The target is an ester cyclase from Chloroflexota. The site is a largely helical surface with adjoining loops, where many acidic side chains accompany a few hydrophobic ones. The binder is a nanobody, and both chains are numbered sequentially, without an antibody numbering scheme. All structures and outcomes here are computed predictions, untested by experiment.

Target sequence: MSNSTNKDVIKRFVTEVWNENKADVLDEILDPAYYDYSSEPRNREGLEHLLVIVNEAFPDHKTIIEEIVDEGDTVAVCETFCGTHSGPFRGIPASGKKFEVGRYRFFKVVNGKIVSHRGLLDLPALLRQIGADK

Starting nanobody: EVQLVESGGGVVQPGGSLRLSCAASGFTLSGYRAYWYRQAAGIERELIARISKKGNTFYVDSVKGRFTISRDNSENTMYLQMNSLRAEDTGLYYCAALGYSPSSGRGRAYWGQGTLVTVSS

Co-folded model of the target and the binder:
């Protein structure tokens, strides 16, 4: 890997794909057999669908990397995910409320490509902050 | 000002064809990854096709081989050619575009209002 590290691949994913909607970057950084434990379906199509629905619900969303570490092929990321509930989310009409929650993700990166992703969003806190936890 | 507008929906018999259009105004569609979604009554909106900025396409299994997504950058428009239509293809069809807006310094997403396709005998 003469020109990138595993952490650099994940920083690019967060910045360019997630924050900037440059989803064509996935063609460069996702392995063809990408598996996503945290999306439905559990593949690239599930990830792209999630990007689209997140942008509908939270057009100003942003992810901030708080901490990123790696060992071997594994990259672990502690993130802050924030935005404003400005569109429909899971059948819930826009509330106009801001949110700021934690998100924790593990990736496998092999030969400069993301092979798998597993993550957990603090969804209960998000639902509470937008008033949707009743 | 900034919008996506679908057209070309209508009523067609099973086995028929329709061509949907999605015209962009206020932004340049070629800088965006583009999608077709459909929504049947009582069901959540589902992705059915997408086209990358480079022209790479994806289709869900239920439409693969029958539907073709394309774009014409000179007309700032993308299309969905729908052949061999079935009753289960009935629904509201939406286009969407996802990309980076240098002027806002962030990612942007745009949605159309939808065009109705009814496949009935």
């Amino acid at each position: 890997m003469s020109n990138s590290t595993n952490k650099d691949v994940i920083k690019r994913f967060v910045t360019e794909v997630w924050n900037e909607n440059k989803a064509d970057v996935l063609d460069e950084i996702l392995d063809p057999a990408y598996y996503d434990y945290s999306s439905e379906p559990r593949n690239r199509e599930g990830l792209e669908h999630l990007l689209v629905i997140v942008n509908e619900a939270f057009p100003d969303h942003k992810t901030i990397i708080e901490e990123i570490v790696d060992e071997g092929d594994t990259v672990a990321v502690c993130e802050t995910f924030c935005g404003t509930h400005s569109g429909p989310f899971r059948g819930i009409p826009a509330s106009g409320k801001k949110f700021e929650v934690g998100r924790y993700r593990f990736f496998k990166v092999v030969n400069g490509k993301i092979v798998s992703h597993r993550g957990l969003l603090d969804l209960p806190a998000l639902l509470r902050q937008i008033g949707a936890d009743k | 000002e900034v919008q996506l507008v679908e057209s070309g929906g209508g009523v067609v018999q099973p086995g028929g064809s329709l061509r949907l259009s999605c015209a962009a105004s206020g932004f340049t569609l070629s800088g965006y990854r583009a999608y077709w979604y459909r929504q049947a009554a009582g069901i959540e909106r589902e992705l059915i096709a997408r086209i990358s900025k480079k022209g790479n396409t994806f289709y869900v299994d239920s439409v693969k081989g029958r539907f073709t997504i394309s774009r014409d950058n000179s007309e700032n428009t993308m299309y969905l050619q729908m052949n061999s239509l079935r009753a289960e293809d009935t629904g509201l069809y939406y286009c969407a575009a996802l990309g980076y807006s240098p002027s806002s310094g962030r990612g942007r997403a745009y949605w159309g209002q939808g065009t109705l396709v009814t496949v009935s005998s």

At the start, the nanobody's CDR1 and CDR2 loops face target Asp24, Asp27, Glu45 and Glu48, an acidic cluster interrupted by target Arg44. CDR3 lies along target Asn19 to Lys22 and reaches target Asn55, while the framework meets target His49, Val52 and Glu56. Each design is made from, and compared with, the best one so far, called the parent. Residues not marked as the target's belong to the nanobody.

## Design 1

The mutations p.Arg50Lys + p.Leu98Gly give a large predicted loss. In the parent, CDR2 Arg50 forms salt bridges with target Glu45 and Glu48, and CDR3 Leu98 rests against target Asn21, Leu51 and Asn55. The variant cannot be placed reliably. Lysine keeps the charge whereas glycine removes the side chain, so lost packing is the likelier cause.

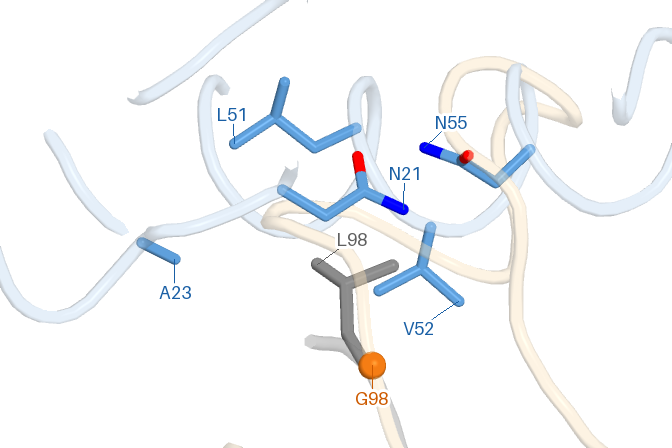
The p.Leu98Gly mutation overlaid on the parent's pose, with the old side chain gray, the new residue orange and target residues, including Asn21, Leu51 and Asn55, blue. Each close-up shows one of several predicted models, with close polar atoms joined by dashes; the discussion ignores those that don't recur across predictions.

## Design 2

With p.Ser52Tyr + p.Arg106Leu, the predicted loss is large. CDR2 Ser52 only grazes target Asp24 and Asp27, while tyrosine hydrogen-bonds to target Arg44 and Glu48. In CDR3, Leu106 keeps arginine's contact with target Asp60 and adds target Pro59. These additions may not repay the removal of a positive charge and the separation of Tyr37 from target Val52.

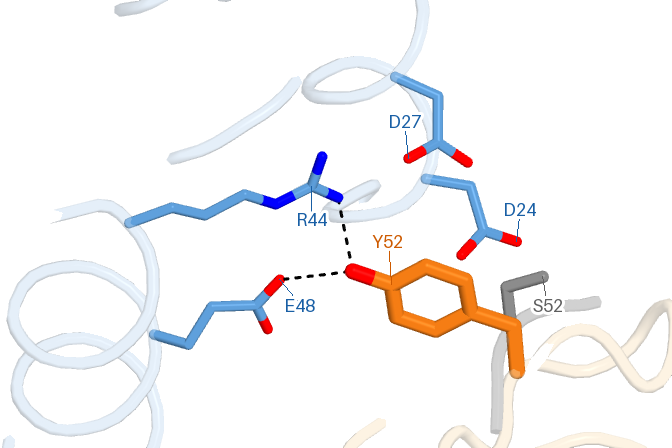
The p.Ser52Tyr mutation with target Asp24, Asp27, Arg44 and Glu48.

## Design 3

In CDR3, p.Arg106Gly + p.Gly107Val produces a predicted loss. Position 106 gives up target Asp60 and only brushes target Pro59, and Val107 lacks glycine's backbone hydrogen bond to target Asn19. Arg108 bonds to that residue instead, but Tyr100 leaves target Glu20, suggesting a less favorable loop arrangement.

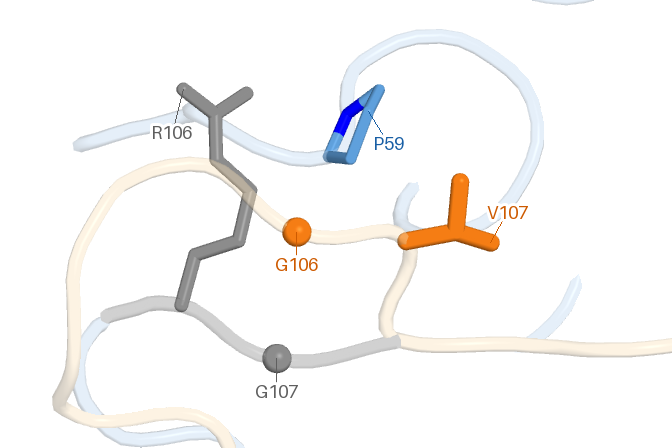
The p.Arg106Gly + p.Gly107Val pair near target Pro59, with the parent overlaid on the new pose.

## Design 4

Combining p.Ser52His + p.Tyr100Arg brings a large predicted loss. No dependable binding mode emerges. Ser52 has little contact to lose, but the ring of CDR3 Tyr100 lies against target Glu20 and Lys22. Arginine may replace that flat surface poorly, although the bulkier histidine could also contribute.

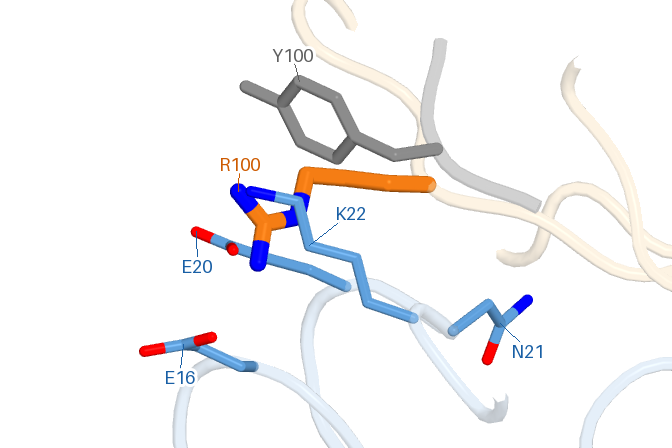
The p.Tyr100Arg mutation overlaid on the parent's pose, beside target Glu20, Asn21 and Lys22.

## Design 5

The CDR3 pair p.Gly107Ile + p.Arg108His shows a large predicted loss. The parent's residues bond through their backbones to target Asn19 and Asn21, respectively, and the variant's position is uncertain. Branched isoleucine may forbid a loop shape that glycine allows.

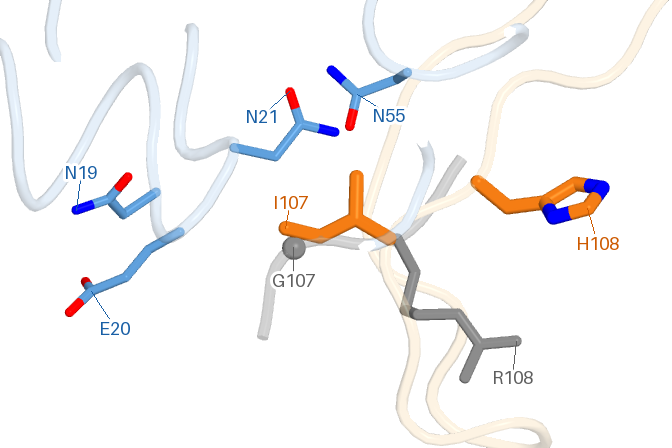
The p.Gly107Ile + p.Arg108His pair with target Asn19, Glu20, Asn21 and Asn55.

## Design 6

For p.Tyr35Ile + p.Gly107His, the result is a large predicted loss. CDR1 Tyr35 hydrogen-bonds to target Glu48 and touches target Val52; isoleucine cannot make that bond, and histidine adds bulk where CDR3 approaches target Asn19. Either could explain why the complex is not reliably modelled.

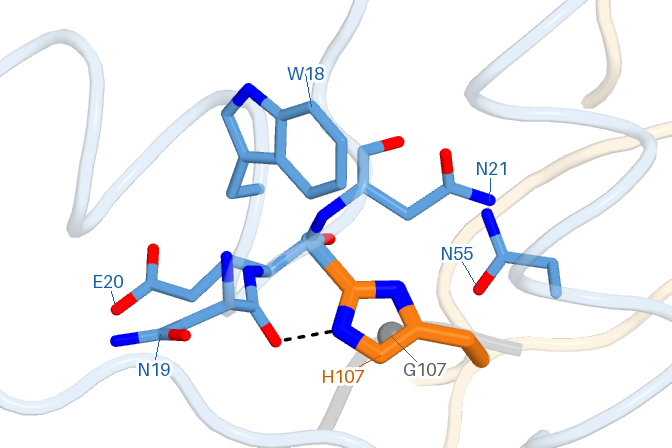
The p.Gly107His mutation with target Trp18, Asn19, Glu20 and Asn21.

## Design 7

The mutations p.Arg33Ser + p.Arg50Ala yield a predicted gain, and this design becomes the parent. CDR1 Arg33 gives up salt bridges to target Asp24, Asp27 and Glu48, and Arg50 those to target Glu45 and Glu48. The small replacements make little or no contact, while Lys53 gains a salt bridge to target Asp24. Both arginines sit near target Arg44 in the starting design, so relief of crowded positive charge plausibly outweighs the lost pairings.

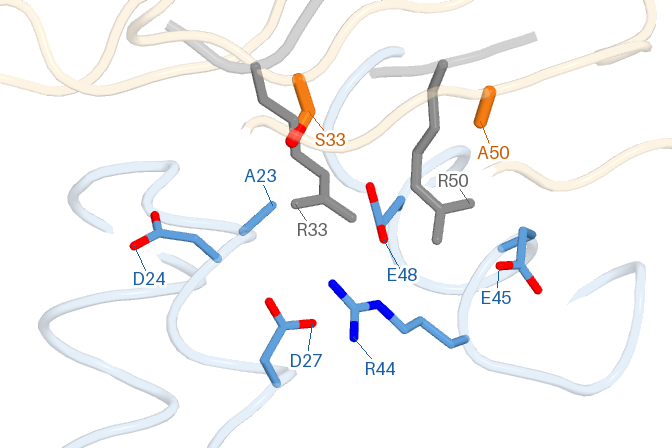
The p.Arg33Ser + p.Arg50Ala pair with target Asp24, Asp27, Arg44, Glu45 and Glu48.

## Design 8

Introducing p.Lys54Arg + p.Leu98Tyr causes a large predicted loss. The variant has no trustworthy placement. CDR2 Lys54 hardly reaches target Asp27, and its replacement is conservative. Leu98, however, fits against target Asn21, Leu51, Val52 and Asn55, where tyrosine may be too large.

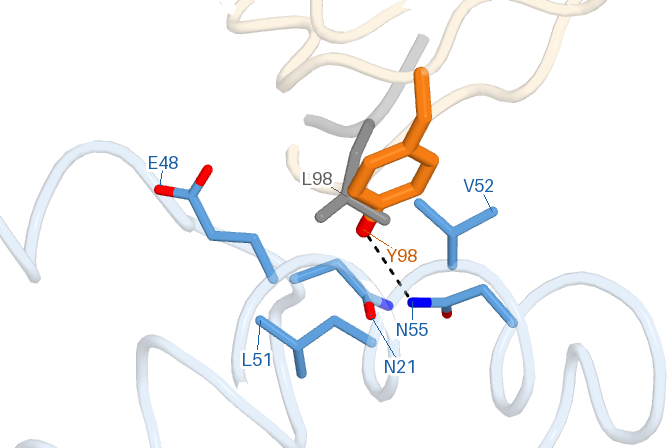
The p.Leu98Tyr mutation with target Asn21, Leu51, Val52 and Asn55.

## Design 9

With p.Ala50Arg + p.Phe58Leu, the prediction is essentially unchanged, and the parent is kept. Arg50 regains its salt bridge to target Glu48, along with its proximity to target Arg44. Also in CDR2, Leu58 touches target Arg44 and Glu45, where phenylalanine meets only the glutamate. Attraction and repulsion may roughly cancel.

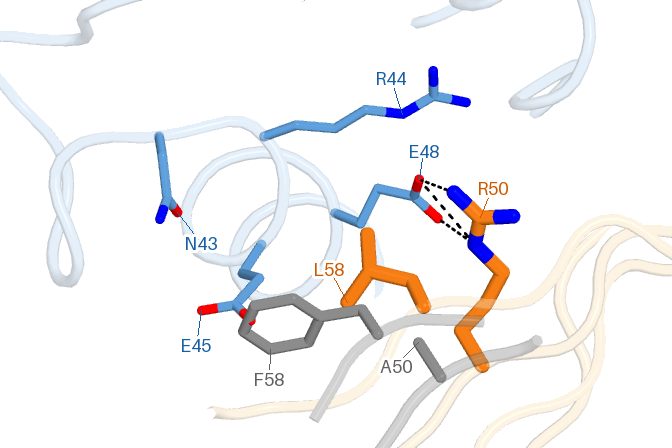
The p.Ala50Arg + p.Phe58Leu pair with target Arg44, Glu45 and Glu48.

## Design 10

The pair p.Gly31Ser + p.Ala109Thr leads to a predicted loss. CDR1 position 31 makes no stable contact in either form. In CDR3, threonine trades alanine's packing against target Asn55 for contact with target Glu56 and hydrogen bonds to the backbone of target Val52 and Glu56. Tyr100 loses target Lys22 and Arg108 its bond to target Asn21, so the loop may be displaced.

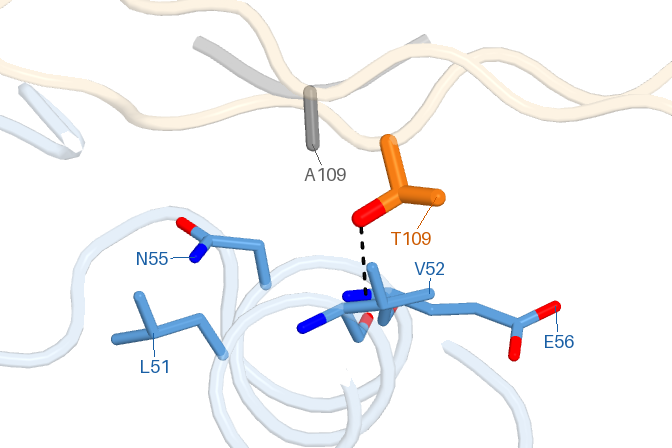
The p.Ala109Thr mutation with target Leu51, Val52, Asn55 and Glu56.

## Design 11

For p.Ser33Gly + p.Tyr100Val, a large loss is predicted. The binding mode is unresolved. Ser33 only skims target Ala23 and Glu48, so the more probable cause is that short valine cannot cover target Glu20 and Lys22 as tyrosine does.

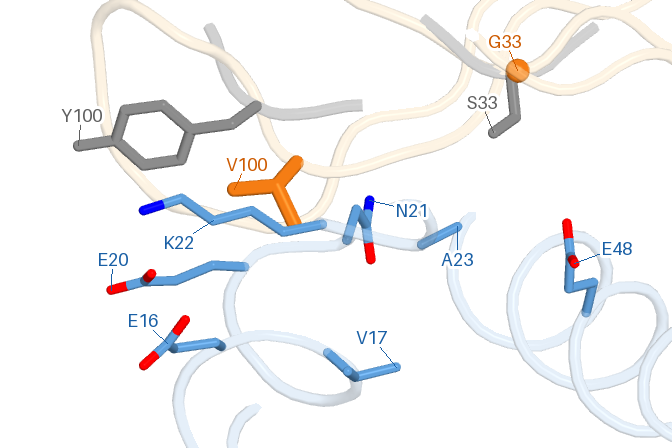
The p.Ser33Gly + p.Tyr100Val pair overlaid on the parent's pose, near target Glu20, Lys22, Ala23 and Glu48.

## Design 12

Pairing p.Lys53Ser + p.Ala109Thr results in a predicted loss. Serine drops the packing and salt bridge between CDR2 Lys53 and target Asp24, and Thr109 again shifts from target Asn55 to target Glu56. Both threonine designs fall behind, hinting that a hydroxyl suits this position poorly, though neither tests it alone.

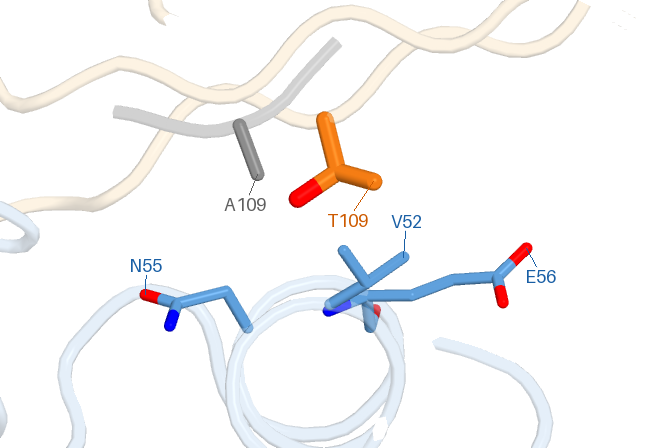
The p.Ala109Thr mutation with target Val52, Asn55 and Glu56.

## Design 13

The mutations p.Lys54Tyr + p.Arg106Lys carry a large predicted loss. Tyr54 settles against target Asp24, where lysine only grazes target Asp27. Lys106 lies against target Pro59 and Asp60 but lacks the hydrogen bond that the parent's arginine makes to the proline backbone. Tyr100 and Arg108 also lose contacts. Reduced positive charge and a disturbed CDR3 may contribute, but the contacts do not fully explain so large a loss.

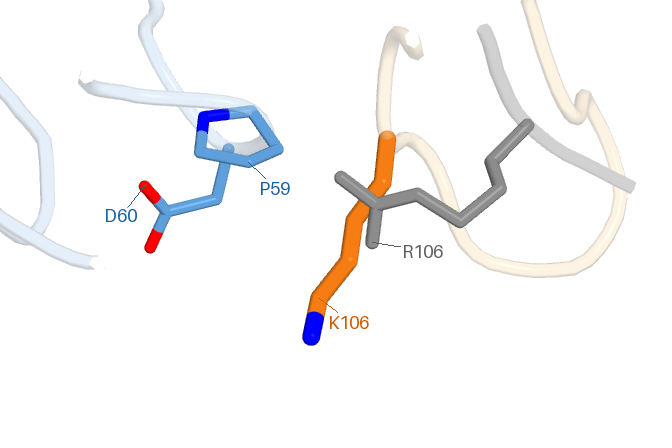
The p.Arg106Lys mutation beside target Pro59 and Asp60, with the parent overlaid on the new pose.

## Design 14

From p.Ser33Arg + p.Phe58Leu comes a predicted gain, and both mutations are carried forward. Arg33 again meets target Ala23 and forms salt bridges with target Asp24 and Glu48, while Leu58 adds contact with target Arg44. The gain comes despite a lost salt bridge between framework Arg45 and target Glu56. Design 9 also has Leu58, so the comparison suggests that a lone arginine near target Arg44 serves better at position 33 than at 50.

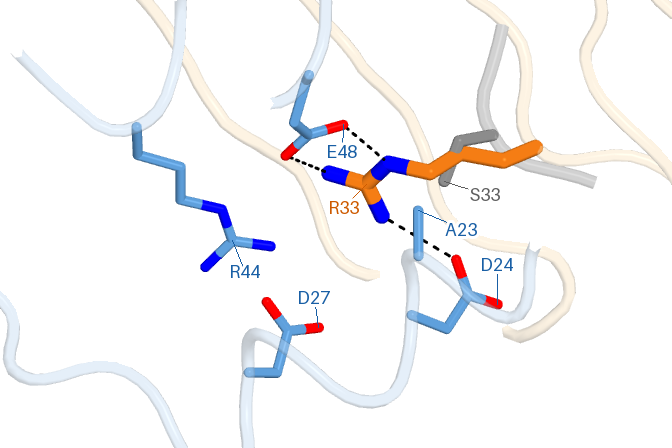
The p.Ser33Arg mutation with target Ala23, Asp24, Arg44 and Glu48.

## Design 15

With p.Arg33Phe + p.Arg106Glu, there is a large predicted loss. No reliable complex is obtained. Phenylalanine cannot form the salt bridges to target Asp24 and Glu48, and position 106, which adjoins target Pro59, now brings negative charge near target Asp60. Both changes plausibly worsen the match to an acidic surface.

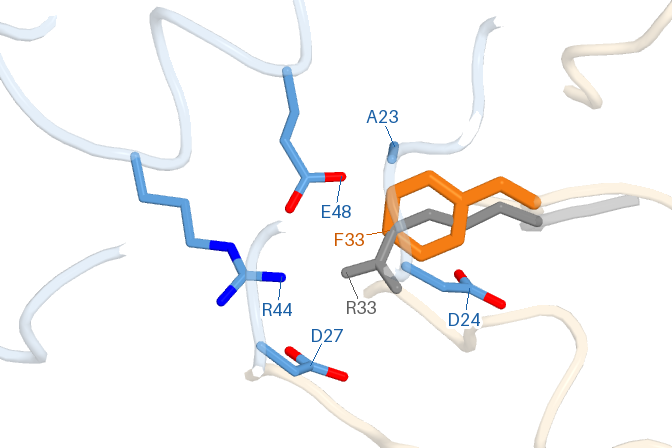
The p.Arg33Phe mutation overlaid on the parent's pose, near target Asp24, Arg44 and Glu48.

## Design 16

The combination p.Leu58Asn + p.Ala109Val gives a predicted gain and becomes the parent. Asn58 stays against target Arg44 and hydrogen-bonds to target Glu45 and Glu48, which leucine's side chain cannot do. Val109 keeps the parent's contacts with target Asn55 and Glu56, offering more nonpolar surface without threonine's hydroxyl. Framework Leu47 also gains contact with target Glu48 and His49. Either mutation, or both, may be responsible.

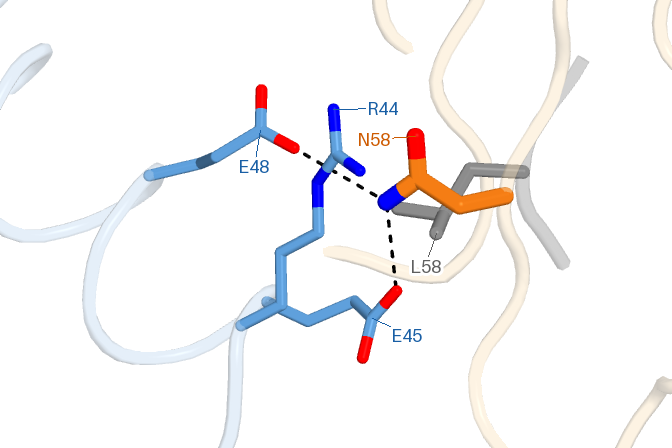
The p.Leu58Asn mutation with target Arg44, Glu45 and Glu48.

## Design 17

In CDR3, p.Tyr100His + p.Val109Tyr incurs a large predicted loss. His100 retains target Glu20 but loses target Asn21. Tyr109 meets the same residues as valine, and the backbone bond from Gly105 to target Lys62 disappears. A smaller ring at 100 and extra bulk at 109 may together unseat the loop.

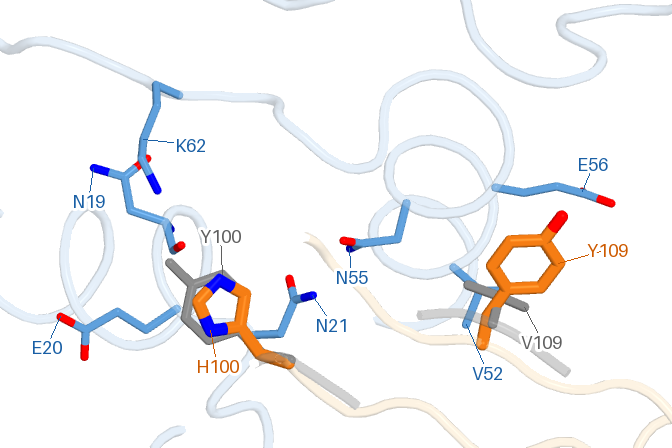
The p.Tyr100His + p.Val109Tyr pair with target Glu20, Asn21, Asn55, Glu56 and Lys62.

## What the predictions favor

Design 16 is the best overall, with a large predicted gain over the start and a confidently modelled interface. Its net mutations are p.Arg50Ala + p.Phe58Asn + p.Ala109Val.

Final nanobody: EVQLVESGGGVVQPGGSLRLSCAASGFTLSGYRAYWYRQAAGIERELIAAISKKGNTNYVDSVKGRFTISRDNSENTMYLQMNSLRAEDTGLYYCAALGYSPSSGRGRVYWGQGTLVTVSS

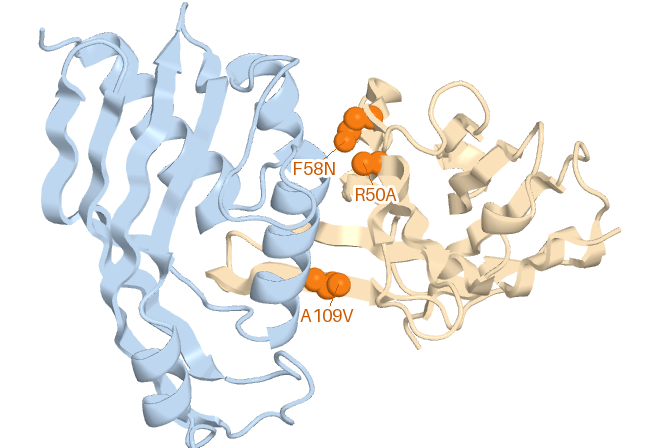
The final complex, with the target pale blue, the nanobody pale orange and the side chains that differ from the start as orange spheres.

Because mutations come in pairs, preferences at single positions are inferences. At the acidic cluster, the predictions favor Arg33 bridging target Asp24 and Glu48, a small residue at 50, and a neutral hydrogen-bond donor such as Asn58 beside target Arg44. Tyr35, Tyr37 and Trp111 supply aromatic packing and hydrogen bonds along the target helix from Glu48 to Glu56. In CDR3, the predictions favor a medium aliphatic Leu98 against target Leu51, the Tyr100 ring against target Glu20, Arg106 and flexible Gly107 beside target Pro59, and compact, nonpolar Val109.

They argue against arginines at both 33 and 50, shrinking or enlarging Leu98, replacing Tyr100 or Arg106, adding a side chain at 107, and placing a polar or bulky residue at 109. On this target, extra salt bridges and hydrogen bonds appear useful only when they avoid crowding like charges and leave CDR3 well seated.